# Editing a nanobody against a bacterial CGGC domain-containing protein

The target was a CGGC domain-containing protein from bacteria.

Target sequence: MVKVGIIRCQQTEDTCPGTSCFVARDHGAAHFQPLGETSVVGFVSCGGCSGRRAVQRAQLLARKGAEVIMLSTCMVRGSYGGTMTCPYIGPMREAIERVTGLPIVNGTH

Starting nanobody, numbered sequentially along the chain: EVQLLESGGGLVQAGDSLRLSCAASGRTSSIKLMGWFRQAPGKEREFVAAIYMRLPTEYYADSVKGRFTISRDNAKNTVYLQMNSLKPEDTAIYYCAASLSLNIRRLKNPNLVDYWGQGTQVTVSS

The predicted pose of the binder on its target:
């Protein structure tokens, strides 16, 4: 069973409670499929633009046992037709991988 | 127990290509990462490339980026290292490495690697 930490976009919290991420996880679908059976150890927001807090939160997820960091689909592609794609996602991914050593999965659903 | 068996080494001229293979046997379902190290005479063993067995992510040392490509065939439990545009500086014994962890640091640090192959010699003459 692969332990997963999920980071979602803070800017979409009022319109997206993460339901599709958990539906995909429950069915082993979409970006969860290659991971096999998973256990979610945490589901947190990025903590705000530029992504500095997201890196800190990824480190916390790793300390809590996450073996993979998944960036939610709303971060990767945006939530309303892709118009709110996170502009900091590239540097954020690099920093998370550097400080945790964990693989990054680019999307959830 | 996991056993790793490298093949494909040899003597080539600068500019040539070689493809290394590493076949894993035994309890291969537990392997999360596989990759390659190399050790030139008088130097320490250095990381070359790695690939996740079930994720698309690959890693390369800066010295080989653009020239070397790692790939996998999960049906055969085998990883490959395609080495193009070989230079005399690439001369080394190439070792296959495997990790039971998803953390890339446990593959990139030779002291934390779970399994090693026996090595295959690659010699590039000028």
């Amino acid at each position: 069973m692969v332990k997963v930490g999920i980071i979602r976009c803070q800017q979409t919290e009022d319109t997206c409670p993460g339901t599709s991420c958990f539906v995909a996880r429950d069915h082993g679908a979409a970006h969860f499929q290659p991971l096999g059976e998973t256990s979610v150890v945490g589901f947190v927001s990025c903590g705000g633009c530029s992504g500095r807090r997201a890196v800190q939160r990824a480190q916390l997820l790793a300390r809590k046992g996450a073996e993979v960091i998944m960036l939610s689909t709303c971060m990767v592609r945006g939530s309303y037709g892709g118009t709110m794609t996170c502009p900091y996602i590239g540097p954020m991914r690099e920093a998370i991988e550097r400080v945790t050593g964990l693989p990054i999965v680019n999307g959830t659903h | 127990e996991v056993q790793l068996l490298e093949s494909g080494g040899g003597l080539v001229q600068a500019g040539d290509s070689l493809r290394l293979s590493c076949a894993a046997s035994g309890r291969t379902s537990s392997i999360k990462l596989m990759g390659w190290f190399r050790q030139a005479p008088g130097k320490e063993r250095e990381f070359v490339a790695a690939i996740y067995m079930r994720l698309p992510t690959e890693y390369y040392a800066d010295s080989v980026k653009g020239r070397f490509t790692i790939s996998r065939d999960n049906a055969k439990n085998t990883v490959y290292l395609q080495m193009n545009s070989l230079k005399p500086e690439d001369t080394a014994i190439y070792y296959c490495a495997a990790s039971l962890s998803l953390n890339i640091r446990r593959l990139k640090n030779p002291n934390l690697v779970d399994y090693w192959g026996q090595g295959t010699q690659v010699t590039v003459s000028s």

All structures and binding outcomes here were predicted by computer, and none was measured.

## 1. Arg105→Tyr and Asp114→Asn

Both edits fell in the nanobody's CDR3 loop. Arg105 had hydrogen-bonded to the backbone of target Arg98 and Val99 and rested against Gly101, while Asp114 had no consistent target contact.

The mutant was a better predicted binder and became the best design so far. Tyr105 lost the bond to target Val99 but kept the other contacts and also packed against Arg98. An aromatic ring may suit this helix end better than a second positive charge. Asn114 made no consistent contact either, though an indirect contribution could not be excluded.

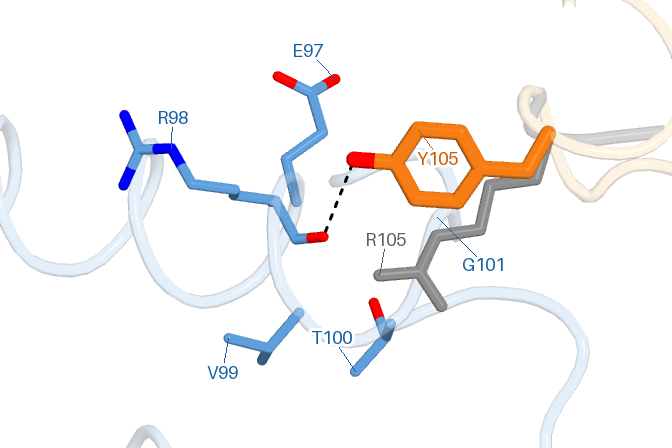
Arg105→Tyr near target Arg98, Val99 and Gly101, with the old side chain gray, the new one orange and target residues blue. These views use one predicted model apiece and draw its polar contacts as dashes; the text counts only contacts that most of the models share.

## 2. Leu55→Gly

In CDR2, Leu55 had nestled against target Leu35 and Pro103.

Removing its side chain was predicted to be severely damaging, and no reliable binding arrangement emerged. Glycine probably left this hydrophobic patch uncovered and may also have loosened the loop.

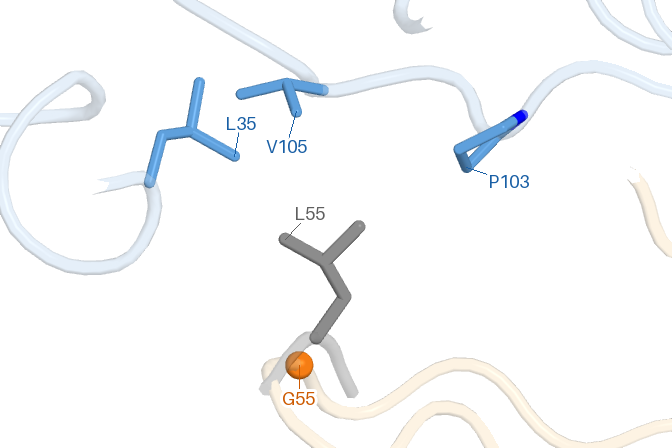
Leu55→Gly overlaid on the earlier design's pose, with target Leu35, Pro103 and Val105.

## 3. Arg54→Leu

Arg54, also in CDR2, had donated a hydrogen bond to the backbone of target Pro34.

The edit was predicted to be tolerated, with no clear gain, and was not kept. Leucine only grazed target Pro34, so the hydrogen bond seemed dispensable.

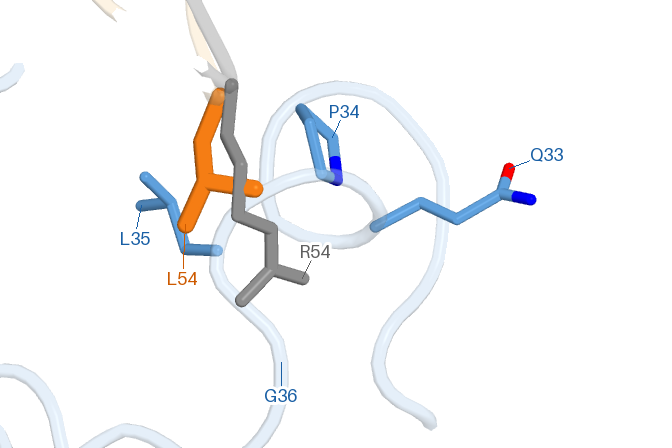
Arg54→Leu beside target Gln33, Pro34, Leu35 and Gly36.

## 4. Tyr52→Asn and Leu55→Phe

These two CDR2 residues had both leaned on target Pro103, with Leu55 also reaching Leu35.

The mutant was a much poorer predicted binder and could not be placed on the target with confidence. Asparagine may have offered too little nonpolar surface, or phenylalanine may have been too bulky; the pair did not reveal which.

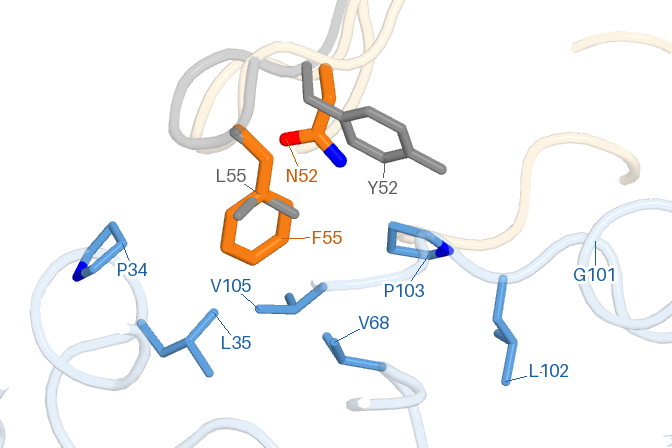
Tyr52→Asn and Leu55→Phe around target Leu35, Pro103 and Val105.

## 5. Asn103→Ser and Tyr105→Glu

In CDR3, Asn103 had hydrogen-bonded to the backbone of target Thr100 and packed against the target's Gly101 and Leu102. Tyr105 had engaged target Arg98 and Gly101.

Together the edits were predicted to be highly damaging, leaving the pose uncertain. Serine may have been too short to make the same bond, and glutamate lacked the ring's packing surface. Any attraction between glutamate and target Arg98 apparently did not compensate.

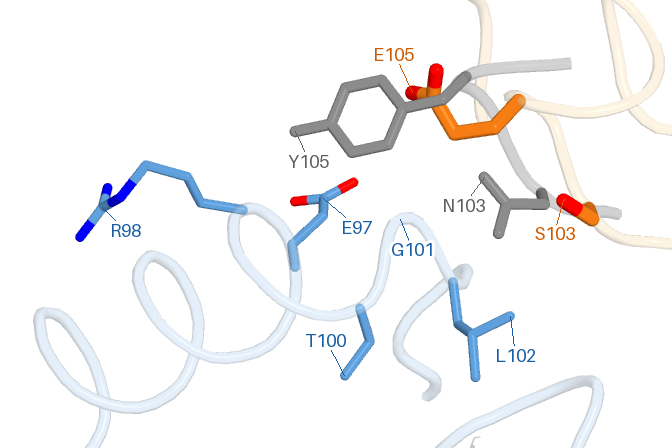
Asn103→Ser and Tyr105→Glu near target Arg98, Thr100, Gly101 and Leu102.

## 6. Leu102→Asp

The nanobody's Leu102, in CDR3, had lain against target Glu67 and Pro103.

This edit gave a far poorer predicted binder with no convincing pose. Aspartate would have removed hydrophobic packing and brought a negative charge close to target Glu67, and both effects probably mattered.

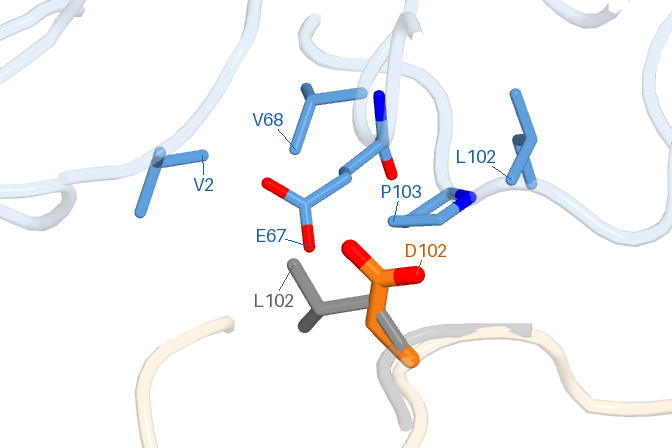
Leu102→Asp superimposed on the earlier design's pose, with target Val2, Glu67, Val68 and Pro103.

## 7. Arg54→Tyr and Ile104→Pro

Arg54 had bonded to the backbone of target Pro34. Ile104, in CDR3, had packed against target Gly101 and shared a backbone-to-backbone hydrogen bond with it.

The combination was predicted to be very damaging, and no dependable complex formed in the model. Proline was the likelier cause, since it lacks an amide hydrogen and restricts backbone shape, but the tyrosine was not tested separately.

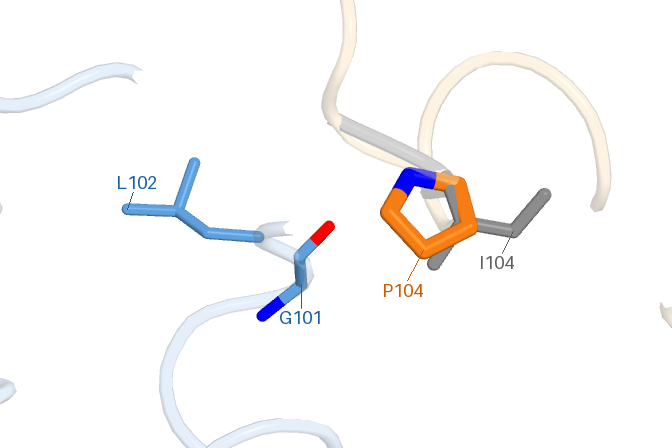
Ile104→Pro laid onto the earlier design's pose, with target Gly101 and Leu102.

## 8. Ile104→Leu

This edit swapped the nanobody residue that packed and hydrogen-bonded against target Gly101 for its isomer.

The mutant was a much poorer predicted binder, without a trustworthy pose. Isoleucine branches closer to the backbone than leucine does, which may have helped it fit against the glycine and hold the loop in shape.

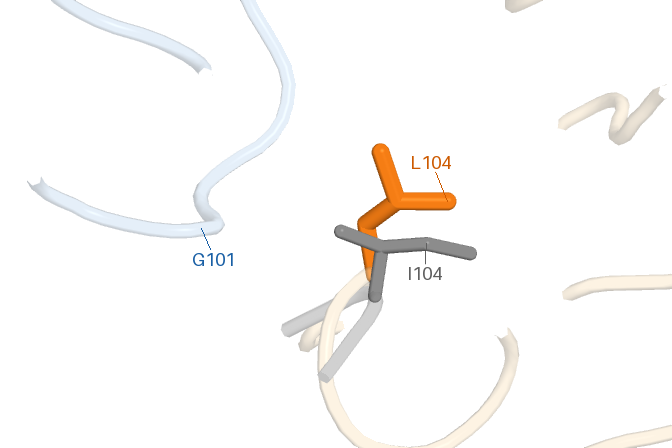
Ile104→Leu next to target Gly101.

## 9. Tyr52→Asp and Tyr59→Arg

Of these CDR2 tyrosines, Tyr52 had rested on target Pro103, while Tyr59 had both packed against and hydrogen-bonded to target Glu97.

Replacing both was predicted to be severely damaging, and the nanobody's placement became unreliable. Arginine could in principle have paired with target Glu97, but a charged aspartate probably suited the nonpolar face of Pro103 badly. Neither edit was isolated.

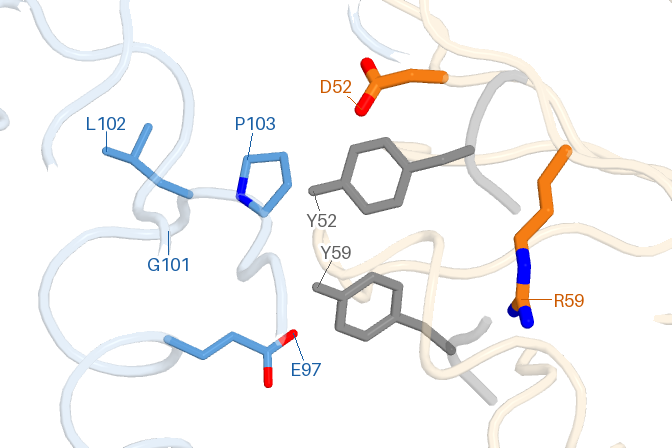
Tyr52→Asp and Tyr59→Arg near target Glu97 and Pro103.

## 10. Tyr59→Gln and Tyr105→Trp

Tyr59 had engaged target Glu97. Tyr105 had bonded to the backbone of target Arg98 and packed against Arg98 and Gly101.

A poorer predicted binder resulted. Gln59 only brushed target Glu97, and Trp105 retained just the Gly101 contact. Tryptophan lacks tyrosine's hydroxyl and has a different shape, which could explain the loss of target Arg98, although either edit may have contributed to the decline.

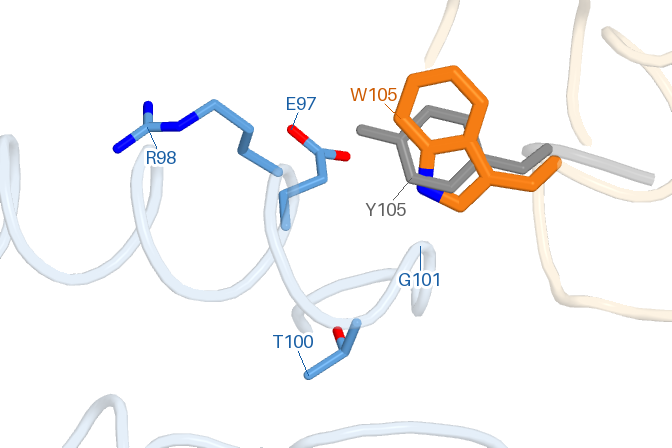
Tyr105→Trp near target Glu97, Arg98, Thr100 and Gly101.

## 11. Leu102→Met

The nanobody's Leu102 had packed against target Glu67 and Pro103.

Methionine was predicted to be tolerated, but brought no clear benefit and was not adopted. It touched the same two target residues, suggesting that another hydrophobic side chain of similar size could do the same job.

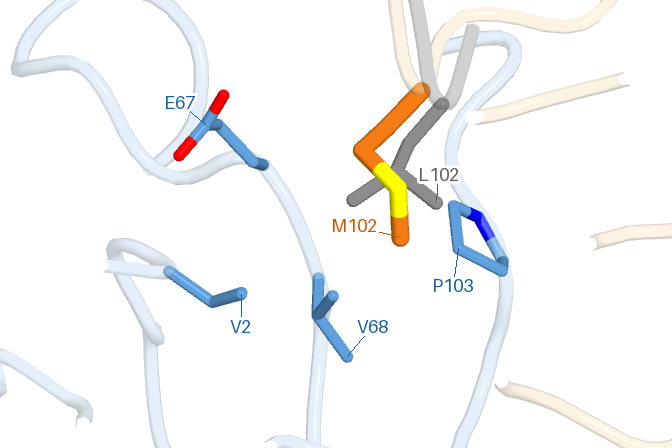
Leu102→Met among target Val2, Glu67, Val68 and Pro103.

## 12. Arg54→Trp and Asn103→Asp

Both old residues had hydrogen-bonded to the target's backbone, Arg54 at Pro34 and Asn103 at Thr100.

The mutant was a far poorer predicted binder whose pose remained unresolved. Unlike asparagine, a charged aspartate side chain cannot donate a hydrogen bond to a backbone carbonyl. That was a plausible cause, though crowding by tryptophan was also possible.

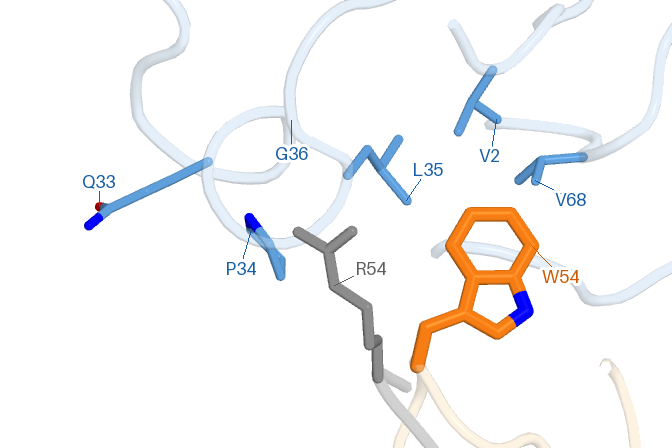
Arg54→Trp near target Val2, Pro34, Leu35 and Val68.

## 13. Tyr59→Asn

Tyr59 had supplied a hydrogen bond and packing to target Glu97.

The edit was predicted to be roughly neutral, and tyrosine stayed. Asn59 made no lasting target contact, so the Glu97 interaction appeared to add little. In hindsight, this cast more suspicion on the partner edits in mutants 9 and 10.

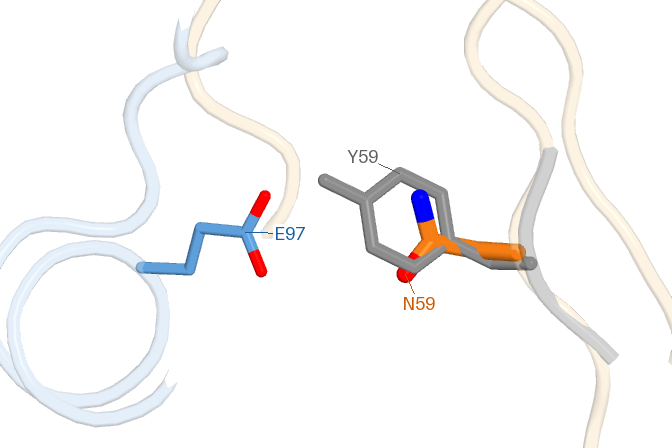
Tyr59→Asn with target Glu97.

## 14. Tyr52→Leu and Arg54→Leu

Tyr52 had packed against target Pro103, and Arg54 had bonded to the backbone of target Pro34.

The pair was predicted to be advantageous, making this the best design so far. Leu52 still packed against target Pro103, while Leu54 only skimmed Val2 and Pro34. Elsewhere, the nanobody's Leu55 gained contacts with target Pro34 and Val105, and its Tyr105 with target Thr100.

Because Arg54→Leu alone had changed little, Leu52 probably drove the gain, by itself or together with Leu54. A smaller but still nonpolar side chain may have let the nanobody settle closer.

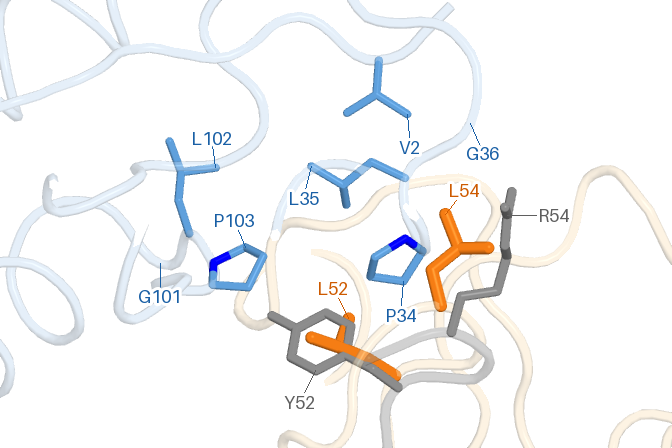
Tyr52→Leu and Arg54→Leu near target Val2, Pro34, Leu35 and Pro103.

## 15. Ile104→Leu

This edit recurred, now in the design carrying Leu52 and Leu54. Ile104 had still been packing and hydrogen-bonding against target Gly101.

The mutant was a poorer predicted binder, though the drop was smaller than in mutant 8. Leu104 kept the backbone bond but lost the packing against target Gly101. This supported the idea that side-chain shape mattered here, while the revised CDR2 may have helped preserve the pose.

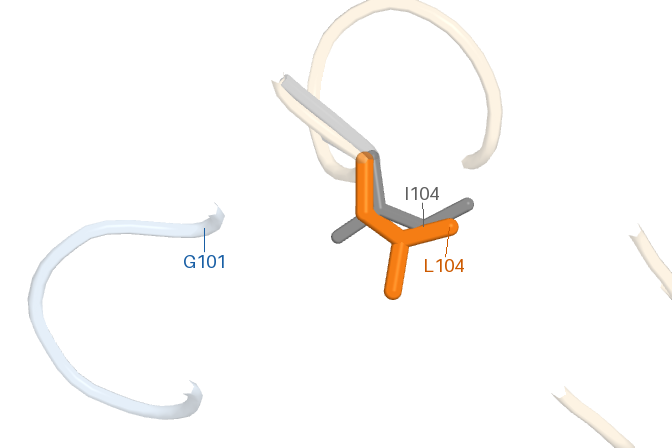
Ile104→Leu beside target Gly101.

## 16. Leu52→Arg and Tyr105→Val

Leu52 had sat against target Pro103. Tyr105 had spanned target Arg98, Thr100 and Gly101 and bonded to the Arg98 backbone.

These edits were predicted to be strongly damaging, with no credible pose remaining. Arginine put a charge at a nonpolar contact, and valine had neither tyrosine's reach nor its hydroxyl. Either might have been enough.

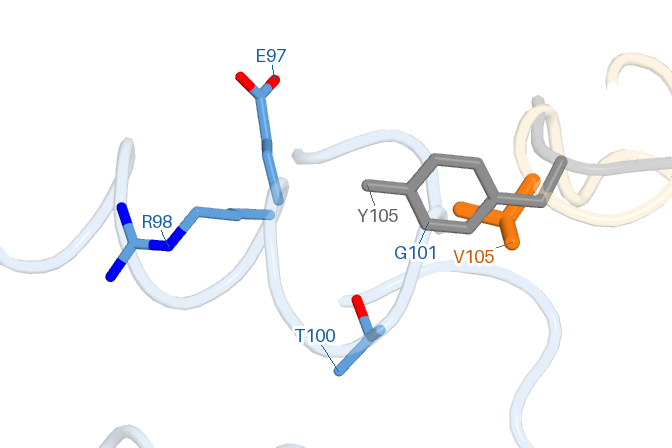
Tyr105→Val near target Arg98, Thr100 and Gly101.

## 17. Leu102→Phe

The nanobody's Leu102 had been in contact with target Glu67 and Pro103.

Phenylalanine gave a better predicted binder, which became the best design so far. The ring kept both contacts and added target Val2 and Val68, although the nanobody's Leu55 lost touch with target Pro34. The larger side chain probably covered hydrophobic surface that leucine and methionine had left unused.

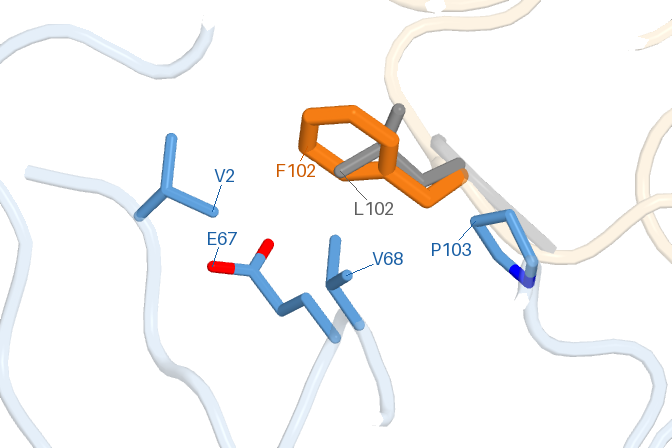
Leu102→Phe among target Val2, Glu67, Val68 and Pro103.

## 18. Asn103→Thr and Ile104→Tyr

Asn103 had bonded to the backbone of target Thr100 and packed against the target's Gly101 and Leu102. Ile104 had bonded to and packed against target Gly101.

The mutant was a much poorer predicted binder and had no well-defined pose. Threonine may have fallen short of the hydrogen bond, or tyrosine may have crowded the close approach to target Gly101.

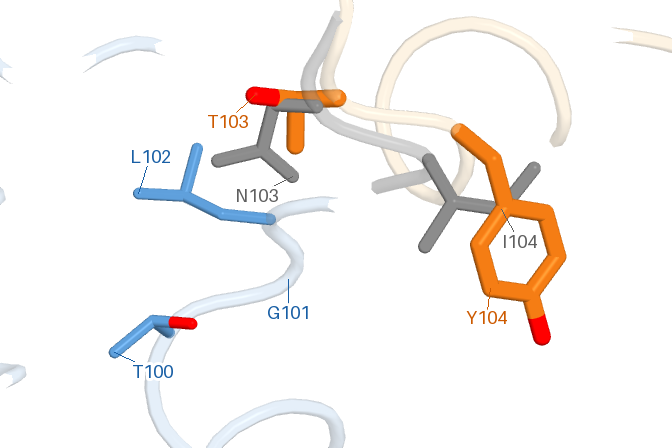
Asn103→Thr and Ile104→Tyr near target Thr100, Gly101 and Leu102.

## What the predictions favored

The best design overall was mutant 17, carrying Tyr52→Leu, Arg54→Leu, Leu102→Phe, Arg105→Tyr and Asp114→Asn. It was a far better predicted binder than the starting nanobody, with a confidently modelled interface.

Its sequence: EVQLLESGGGLVQAGDSLRLSCAASGRTSSIKLMGWFRQAPGKEREFVAAILMLLPTEYYADSVKGRFTISRDNAKNTVYLQMNSLKPEDTAIYYCAASLSFNIYRLKNPNLVNYWGQGTQVTVSS

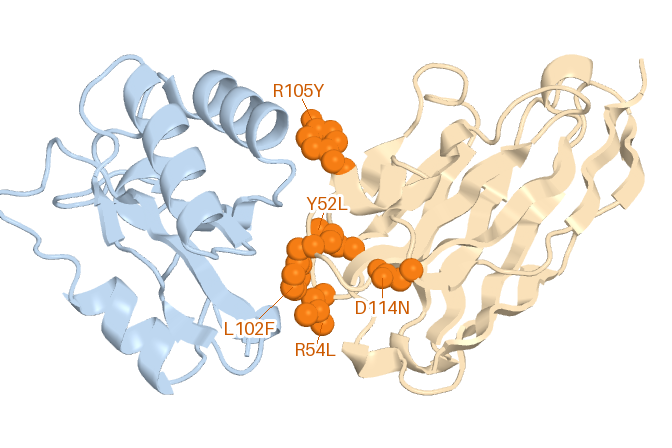
The whole final complex, with the target pale blue, the nanobody pale orange and side chains that differ from the start shown as orange spheres.

The predictions favored hydrophobic side chains around target Pro103. Nanobody Leu52 packed against it, Leu55 extended the contact to target Leu35 and Val105, and the larger Phe102 reached target Val2, Glu67 and Val68.

Along the target stretch from Arg98 to Leu102, they favored backbone hydrogen bonds supported by close packing. Nanobody Asn103 offered a neutral amide to target Thr100, Ile104 fitted against Gly101, and Tyr105 bonded to Arg98 while covering its neighbors. Every mutant that replaced Asn103 was a much poorer predicted binder, although each also carried another edit. The hydrogen bonds from nanobody positions 54 and 59 appeared dispensable.

Single edits argued against removing the side chain at nanobody position 55, placing a negative charge at 102, or exchanging Ile104 even for leucine. Paired edits suggested, less firmly, avoiding polar or charged residues at 52 and replacements for Asn103 or Tyr105.